Interviewer: The target is an AbiEi antitoxin C-terminal domain-containing protein, possibly just one domain of it: MAPASPAPPATGPSAAPSAGTASGTAATLARLLAPRTDDGELLVTPADVGGPAAFQALVRSGALRRVWGDVAAPVRVPDTPTLRALAVRAVVPRGTVLAGAAAAWVLCGAPAPRTLDLLHPPGRHRPPPHPGRAPRQAQVLRDETVLVAGVLVTSVQRTALDVATRAGTDDALATLRLLREVCGLDVKAAARSLELRHRWPGRPRARDRLALLLAADDVPV

The starting binder is a nanobody, numbered sequentially along its chain: QVQLVESGGGLVQPRGSLRLSCAASGFTSSIILVSWYRQAPGKEREMVSTILISTGASNYSDSVKGRFTISRDNAKNTVYLHMNSLKPEDTAVYYCNAKTGYGRPWGQGTQVTVSS

Co-folded model of the target and the binder:
Amino acid sequence: MAPASPAPPATGPSAAPSAGTASGTAATLARLLAPRTDDGELLVTPADVGGPAAFQALVRSGALRRVWGDVAAPVRVPDTPTLRALAVRAVVPRGTVLAGAAAAWVLCGAPAPRTLDLLHPPGRHRPPPHPGRAPRQAQVLRDETVLVAGVLVTSVQRTALDVATRAGTDDALATLRLLREVCGLDVKAAARSLELRHRWPGRPRARDRLALLLAADDVPV
Amino acid sequence: QVQLVESGGGLVQPRGSLRLSCAASGFTSSIILVSWYRQAPGKEREMVSTILISTGASNYSDSVKGRFTISRDNAKNTVYLHMNSLKPEDTAVYYCNAKTGYGRPWGQGTQVTVSS
């Protein structure tokens, strides 16, 4: 028989969970004893629903919310940094770090970029080409990264420096405001950090944008 | 922690109808969508239909569109596949599958045979 056999059913049925839905104590205990949710399993792809046309129809109808690319979630699933990181994990190679607009999107829900900016350290292999990512070589210190659902992402402060340097002016200011408001970016500390760096290509541009943000915040209403 | 049990298969004449049931138990609130698959002898398993549990939004493969209807009864934790205008080509073992926050359990399968 050439075809693979059908997937085996789950091993014999286990007993149904307790029916204690009315008791507050029983409901609490049931929640604590439930298996851990794999947030990646909450993501829906075209393969999950029978192909790209079906997927697009479910997104258009509002039953699915697109997270990134061809990855969506049911609308009742909260949009969190964890969910966003999981949506792109397959496109982010080990040893690389999400940066710039991609990091801002994961951390604070800034607009999702079409292409993920990645940093790879000097002396590491450059990631293979992929249309969804744009790697560049850059030194990134351990204290400039955070781990979100198994994906390395630049810290809020490092994200601010990269955004201030590389984004277009209106996008940079909008994104920096979100980093401040949602993630608690200390703009003065970021500006000091920028000036303390030994080498930072594009420092004058980044300095000007951080200064514009600080000046706007100081303007009386 | 989700278990699925299919029922309702059997032998039916061409152009006949059957209703398959996929009864869910366990942590059913974790179910995001349910799909029906089928596997005919000597063929690969193929998706037949999918339904999103929260909204009832659904889709169908081209081979069954217009003949099959997927529906749900959330009160009974059951998904149905209403199969009409059955053809010998619909003969297969039908499986339900759930996508949950805890994994992707399968049912045991139910045989549908459409006599020629």

Where do they meet?

Designer: On a surface of helices and loops. The target offers an acidic stretch with Asp38, Asp39, Glu41 and Asp48, nonpolar residues such as Leu42, Val44, Val49 and Leu64, and a loop carrying Pro74 and Arg76. The binder's CDR3 faces the acids, while CDR1 and CDR2 make mostly nonpolar contacts. All structures and binding effects here come from computer prediction, not laboratory measurement.

Interviewer: Each trial is compared with the parent sequence, the best design so far. Is the binder substitution Ile32→Thr harmful or helpful?

Designer: Very harmful, the prediction says. Ile32, in CDR1, rests against the target's Leu42 and Pro74, and with threonine the binder has no dependable placement. Putting a hydroxyl beside those nonpolar side chains is probably costly.

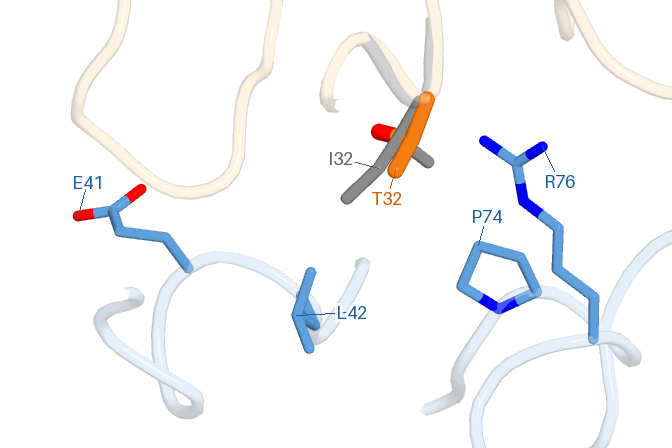
Ile32→Thr is overlaid on the parent's pose near target Leu42 and Pro74, with the old side chain gray, the new one orange and target residues blue. Here and below, any dashes link polar atoms that lie close in one sampled model; a bond that most other predictions lack is treated as absent in the text.

Interviewer: Good or bad for binding: Ile32→Met?

Designer: Bad, by a large predicted margin, and the docking is again uncertain. Methionine is nonpolar but longer and more flexible than isoleucine. I infer that the space by Leu42 and Pro74 selects for shape as well as greasiness.

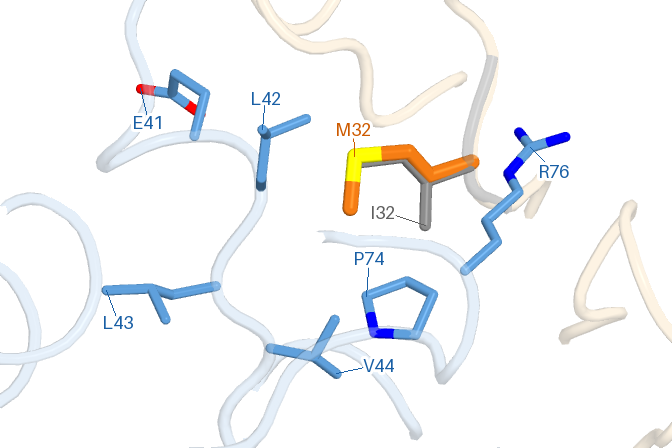
Ile32→Met is overlaid on the parent's pose beside target Leu42, Val44 and Pro74.

Interviewer: Do Phe27→Asn and Arg104→Thr together make a better binder?

Designer: No, a worse one in the model, with no reliable arrangement on the target. In the parent, Phe27 of CDR1 lies against the target's Ala34 and Pro35, and Arg104 of CDR3 forms salt bridges with Glu41 and Asp48. An aromatic ring and a positive charge disappear at once, so I can't divide the blame.

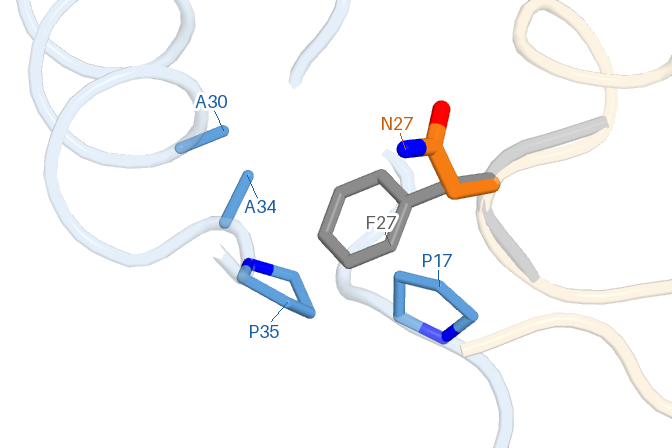
Phe27→Asn is overlaid on the parent's pose near target Ala34 and Pro35.

Interviewer: Does the Leu52→Tyr variant bind more tightly than the parent?

Designer: No, predicted binding is much weaker. Leu52, in CDR2, nestles against the target's Ala63 and Leu64, whereas the variant can't be positioned with confidence. A rigid ring tipped with a hydroxyl may be too bulky for that spot.

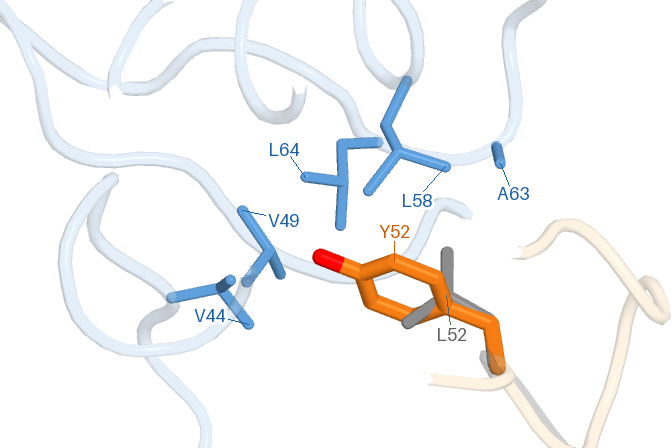
Leu52→Tyr is overlaid on the parent's pose near target Ala63 and Leu64.

Interviewer: Does Ser35→Tyr hurt or help?

Designer: It hurts, according to the model. Ser35, at the end of CDR1, only grazes the target's Asp48, and tyrosine leaves the binding geometry unresolved. A light contact needn't mean spare room, and the ring may crowd its surroundings.

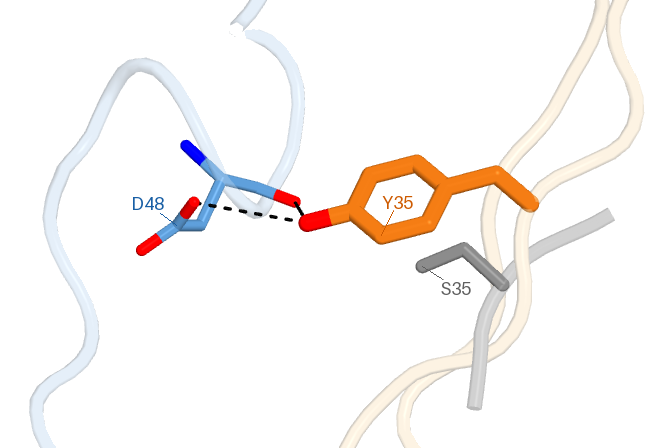
Ser35→Tyr is shown with target Asp48.

Interviewer: Is Ser54→Asn good or bad?

Designer: Bad for predicted binding. Ser54, in CDR2, sits against the target's Arg76. Asparagine is also polar and neutral, yet the variant has no trustworthy pose, and the contacts don't say why.

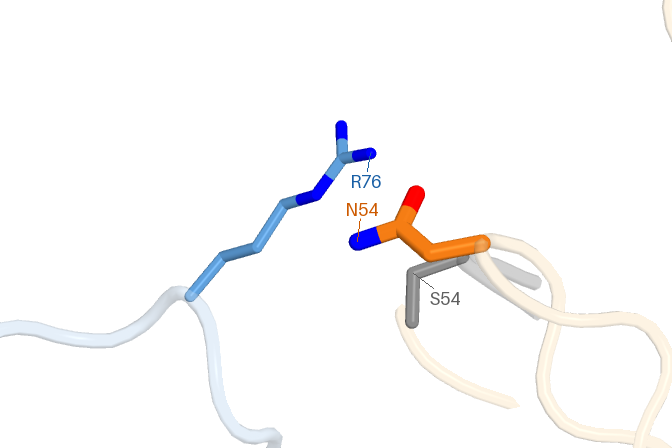
Ser54→Asn is shown with target Arg76.

Interviewer: Do Thr55→Asn and Gly101→Arg together improve the binder?

Designer: Yes, in the prediction, and both are carried forward. In CDR2, residue 55 just brushes the target's Ala63 before and after. In CDR3, Arg101 keeps glycine's backbone-to-backbone hydrogen bond with Asp38, adds a salt bridge to Asp39 and leans on Leu42, although the binder's Tyr102 loses its hydrogen bond to Thr37. Arginine suits this place, with a charged tip for the acid and a hydrocarbon stem for the leucine. It is the likelier contributor, but neither substitution is tested alone.

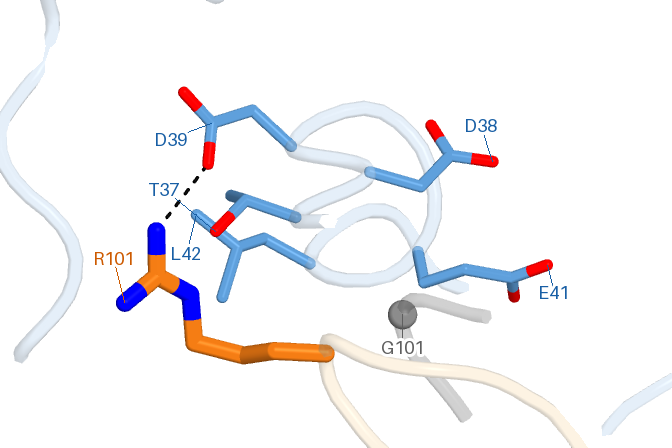
Gly101→Arg is shown with target Asp38, Asp39 and Leu42.

Interviewer: Does Arg104→Tyr bind more tightly than this new parent?

Designer: No, the computed binding is far weaker, with no settled pose. Arg104 lies along the target's Glu41 and pairs with both it and Asp48. Neutral tyrosine can't replace those salt bridges, which suggests that the positive charge matters.

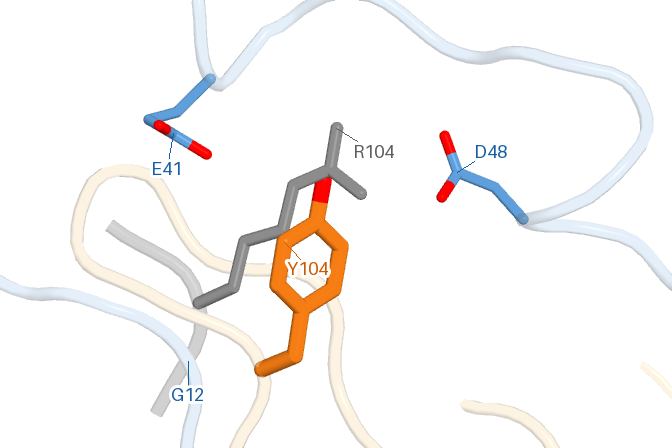
Arg104→Tyr is shown with target Glu41 and Asp48.

Interviewer: Is Phe27→Asn harmful or helpful on its own?

Designer: Harmful, the model suggests. In this parent Phe27 has no consistent contact with the target, and neither does asparagine, so contacts don't explain the loss. Perhaps the ring supports the shape of CDR1.

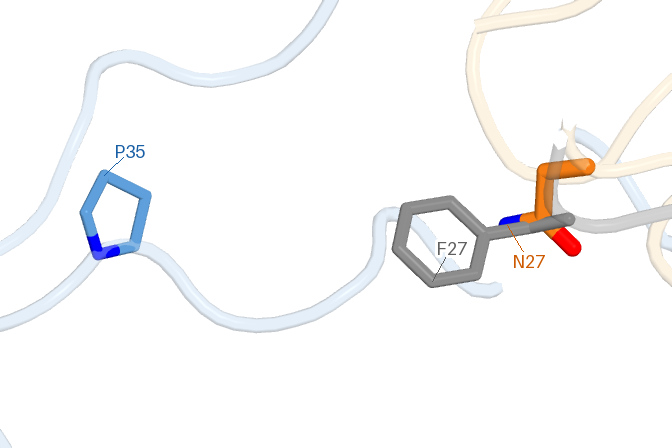
Phe27→Asn is shown with target Pro35.

Interviewer: Good or bad: Leu33→Lys?

Designer: Predicted to be very bad. Leu33, in CDR1, presses on the target's Val44, and the lysine variant finds no convincing fit. Even on a target with so many acids, a charge is probably unwelcome where the immediate partner is nonpolar.

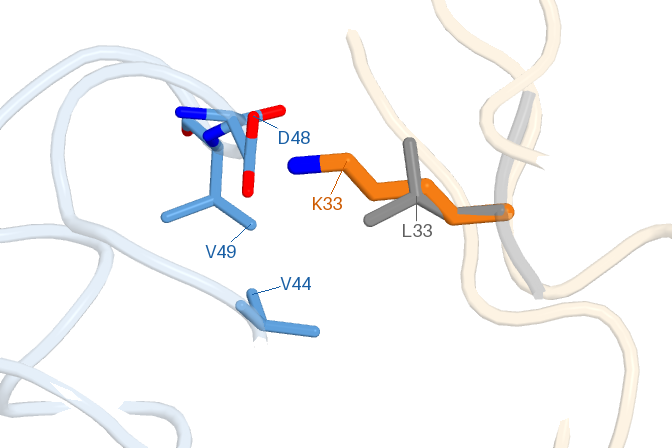
Leu33→Lys is overlaid on the parent's pose near target Val44, Asp48 and Val49.

Interviewer: Does Thr100→Ile make a better binder?

Designer: No, a much worse one by prediction, and its placement is uncertain. Thr100, in CDR3, has only a glancing contact with the target's Glu41, too little to explain the effect. It may help arrange the loop for its neighbours, Lys99 and Arg101.

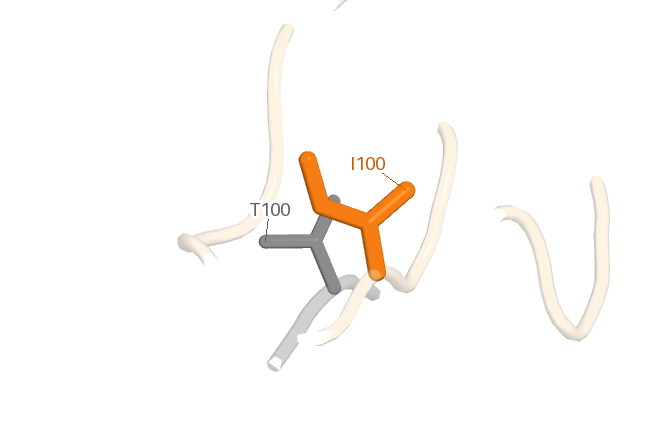
Thr100→Ile is shown, with no target residue near enough to draw.

Interviewer: Does Leu52→Tyr tighten binding when made in the current parent?

Designer: No, binding is again expected to be far weaker. Leucine still meets the target's Ala63 and Leu64, and tyrosine still gives no dependable pose. The same result in two parents strengthens the case for a local misfit.

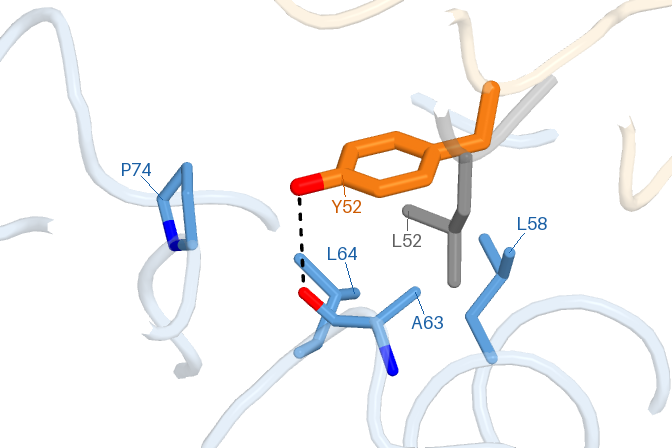
Leu52→Tyr is shown with target Leu58, Ala63 and Leu64.

Interviewer: Is Ile32→Val harmful or helpful?

Designer: Very helpful in the prediction, and it joins the parent sequence. Here Ile32 touches the target's Pro74, while valine, one carbon smaller, settles against Leu42 instead. That swap alone hardly explains so large a gain. Still, threonine has nearly valine's shape and methionine is longer, and both fare badly in the starting design, so I infer a preference for a compact, wholly nonpolar side chain.

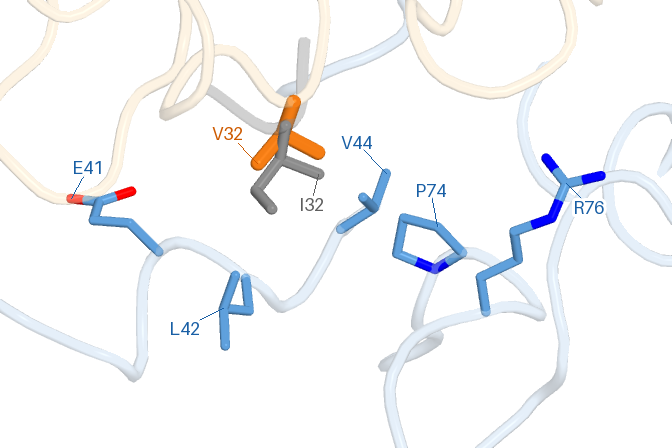
Ile32→Val is shown with target Leu42 and Pro74.

Interviewer: Good or bad for binding: Val32→Asp with Arg104→Pro?

Designer: Very bad, as computed, and the binder shifts position. Asp32 leaves the target's Leu42 for Pro74 and Arg76, forming a salt bridge with the arginine. The binder's Ile31 gains a backbone hydrogen bond to Arg76, and its Leu33 reaches Val49. But Pro104 only skims Glu41, giving up both of arginine's salt bridges, and the binder's Lys99 loses its packing and salt bridge with Glu41 too. The new contacts seemingly can't repay those losses, though neither substitution can be singled out.

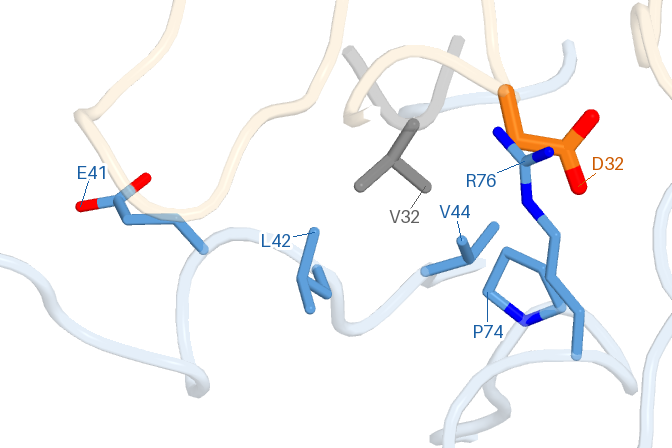
Val32→Asp is shown with target Leu42, Pro74 and Arg76.

Interviewer: Does Ser54→Arg improve the binder?

Designer: No, the model makes it far worse and can't place it reliably. Serine now sits at the fringe of the target's Pro74 and Arg76. Arginine would bring bulk and a positive charge next to another arginine, so repulsion is a plausible cause.

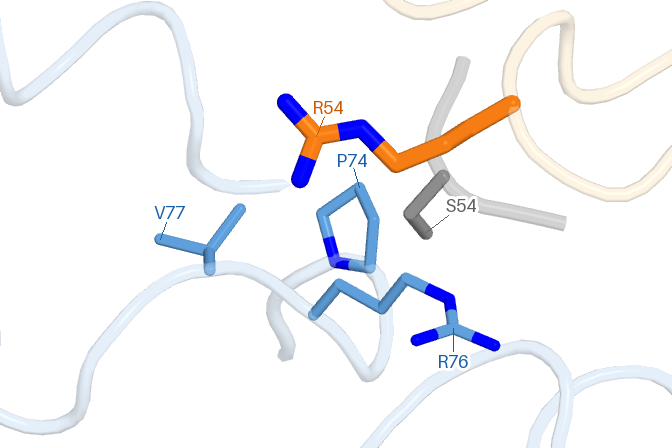
Ser54→Arg is shown with target Pro74, Arg76 and Val77.

Interviewer: Does the Ser54→Glu variant bind more tightly than the parent?

Designer: Yes, it is predicted to, and the substitution is kept. The pose shifts, and where serine made only faint contact, glutamate lies along the target's Pro74, Val75 and Arg76, hydrogen bonding to the backbone of the latter two. Its negative charge may suit the neighbourhood of Arg76, although no salt bridge appears. Asparagine's shorter, neutral side chain may be unable to engage that backbone as well.

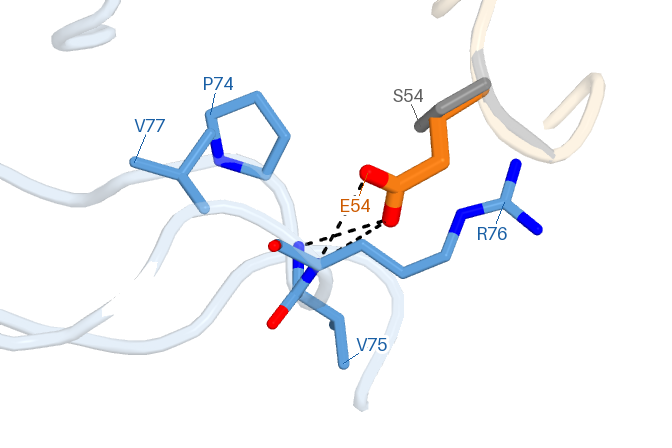
Ser54→Glu is shown with target Pro74, Val75 and Arg76, the old binder overlaid on the new pose.

Interviewer: Which design comes out best overall?

Designer: The one combining Ile32→Val, Ser54→Glu, Thr55→Asn and Gly101→Arg. Its predicted binding is far better than the starting design's, and its interface is modelled confidently. The sequence is: QVQLVESGGGLVQPRGSLRLSCAASGFTSSIVLVSWYRQAPGKEREMVSTILIENGASNYSDSVKGRFTISRDNAKNTVYLHMNSLKPEDTAVYYCNAKTRYGRPWGQGTQVTVSS

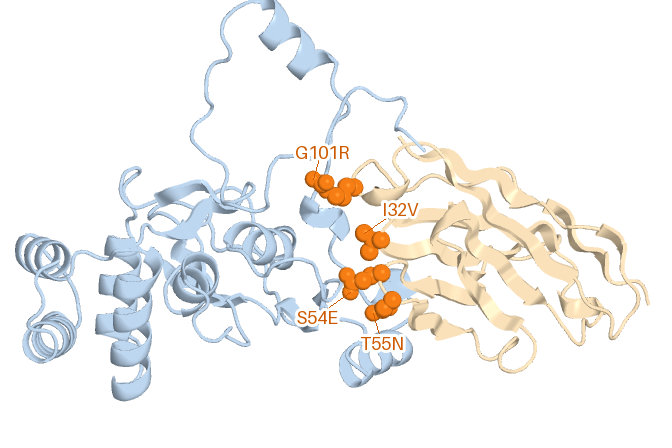
The whole final complex shows the target in pale blue, the binder in pale orange and the side chains that differ from the start as orange spheres.

Interviewer: So what does this target want from a binder?

Designer: The predictions favor positive side chains in CDR3 facing the target's acids: Lys99 and Arg104 for Glu41 and Asp48, and Arg101 for Asp39. Beside them, the binder's Tyr102 covers Pro35 and Thr37.

On the nonpolar surface, they favor modestly sized hydrophobic residues: the binder's Val32 on Leu42, Leu33 on Val44, and Leu52 on Ala63 and Leu64. Its Met47 and Thr50 both meet Val49, though neither is varied.

Exposed target backbone provides hydrogen bonds for CDR2. In the final model, the binder's Glu54 engages Val75 and Arg76, Asn55 now reaches Ala63, and Asn59 holds Val49.

The predictions argue against polar or long side chains at binder position 32, lysine at 33, tyrosine at 35 or 52, arginine or asparagine at 54, and losing the charge at 104. They also favor keeping Phe27 and Thr100, even though those residues make little or no contact with the target.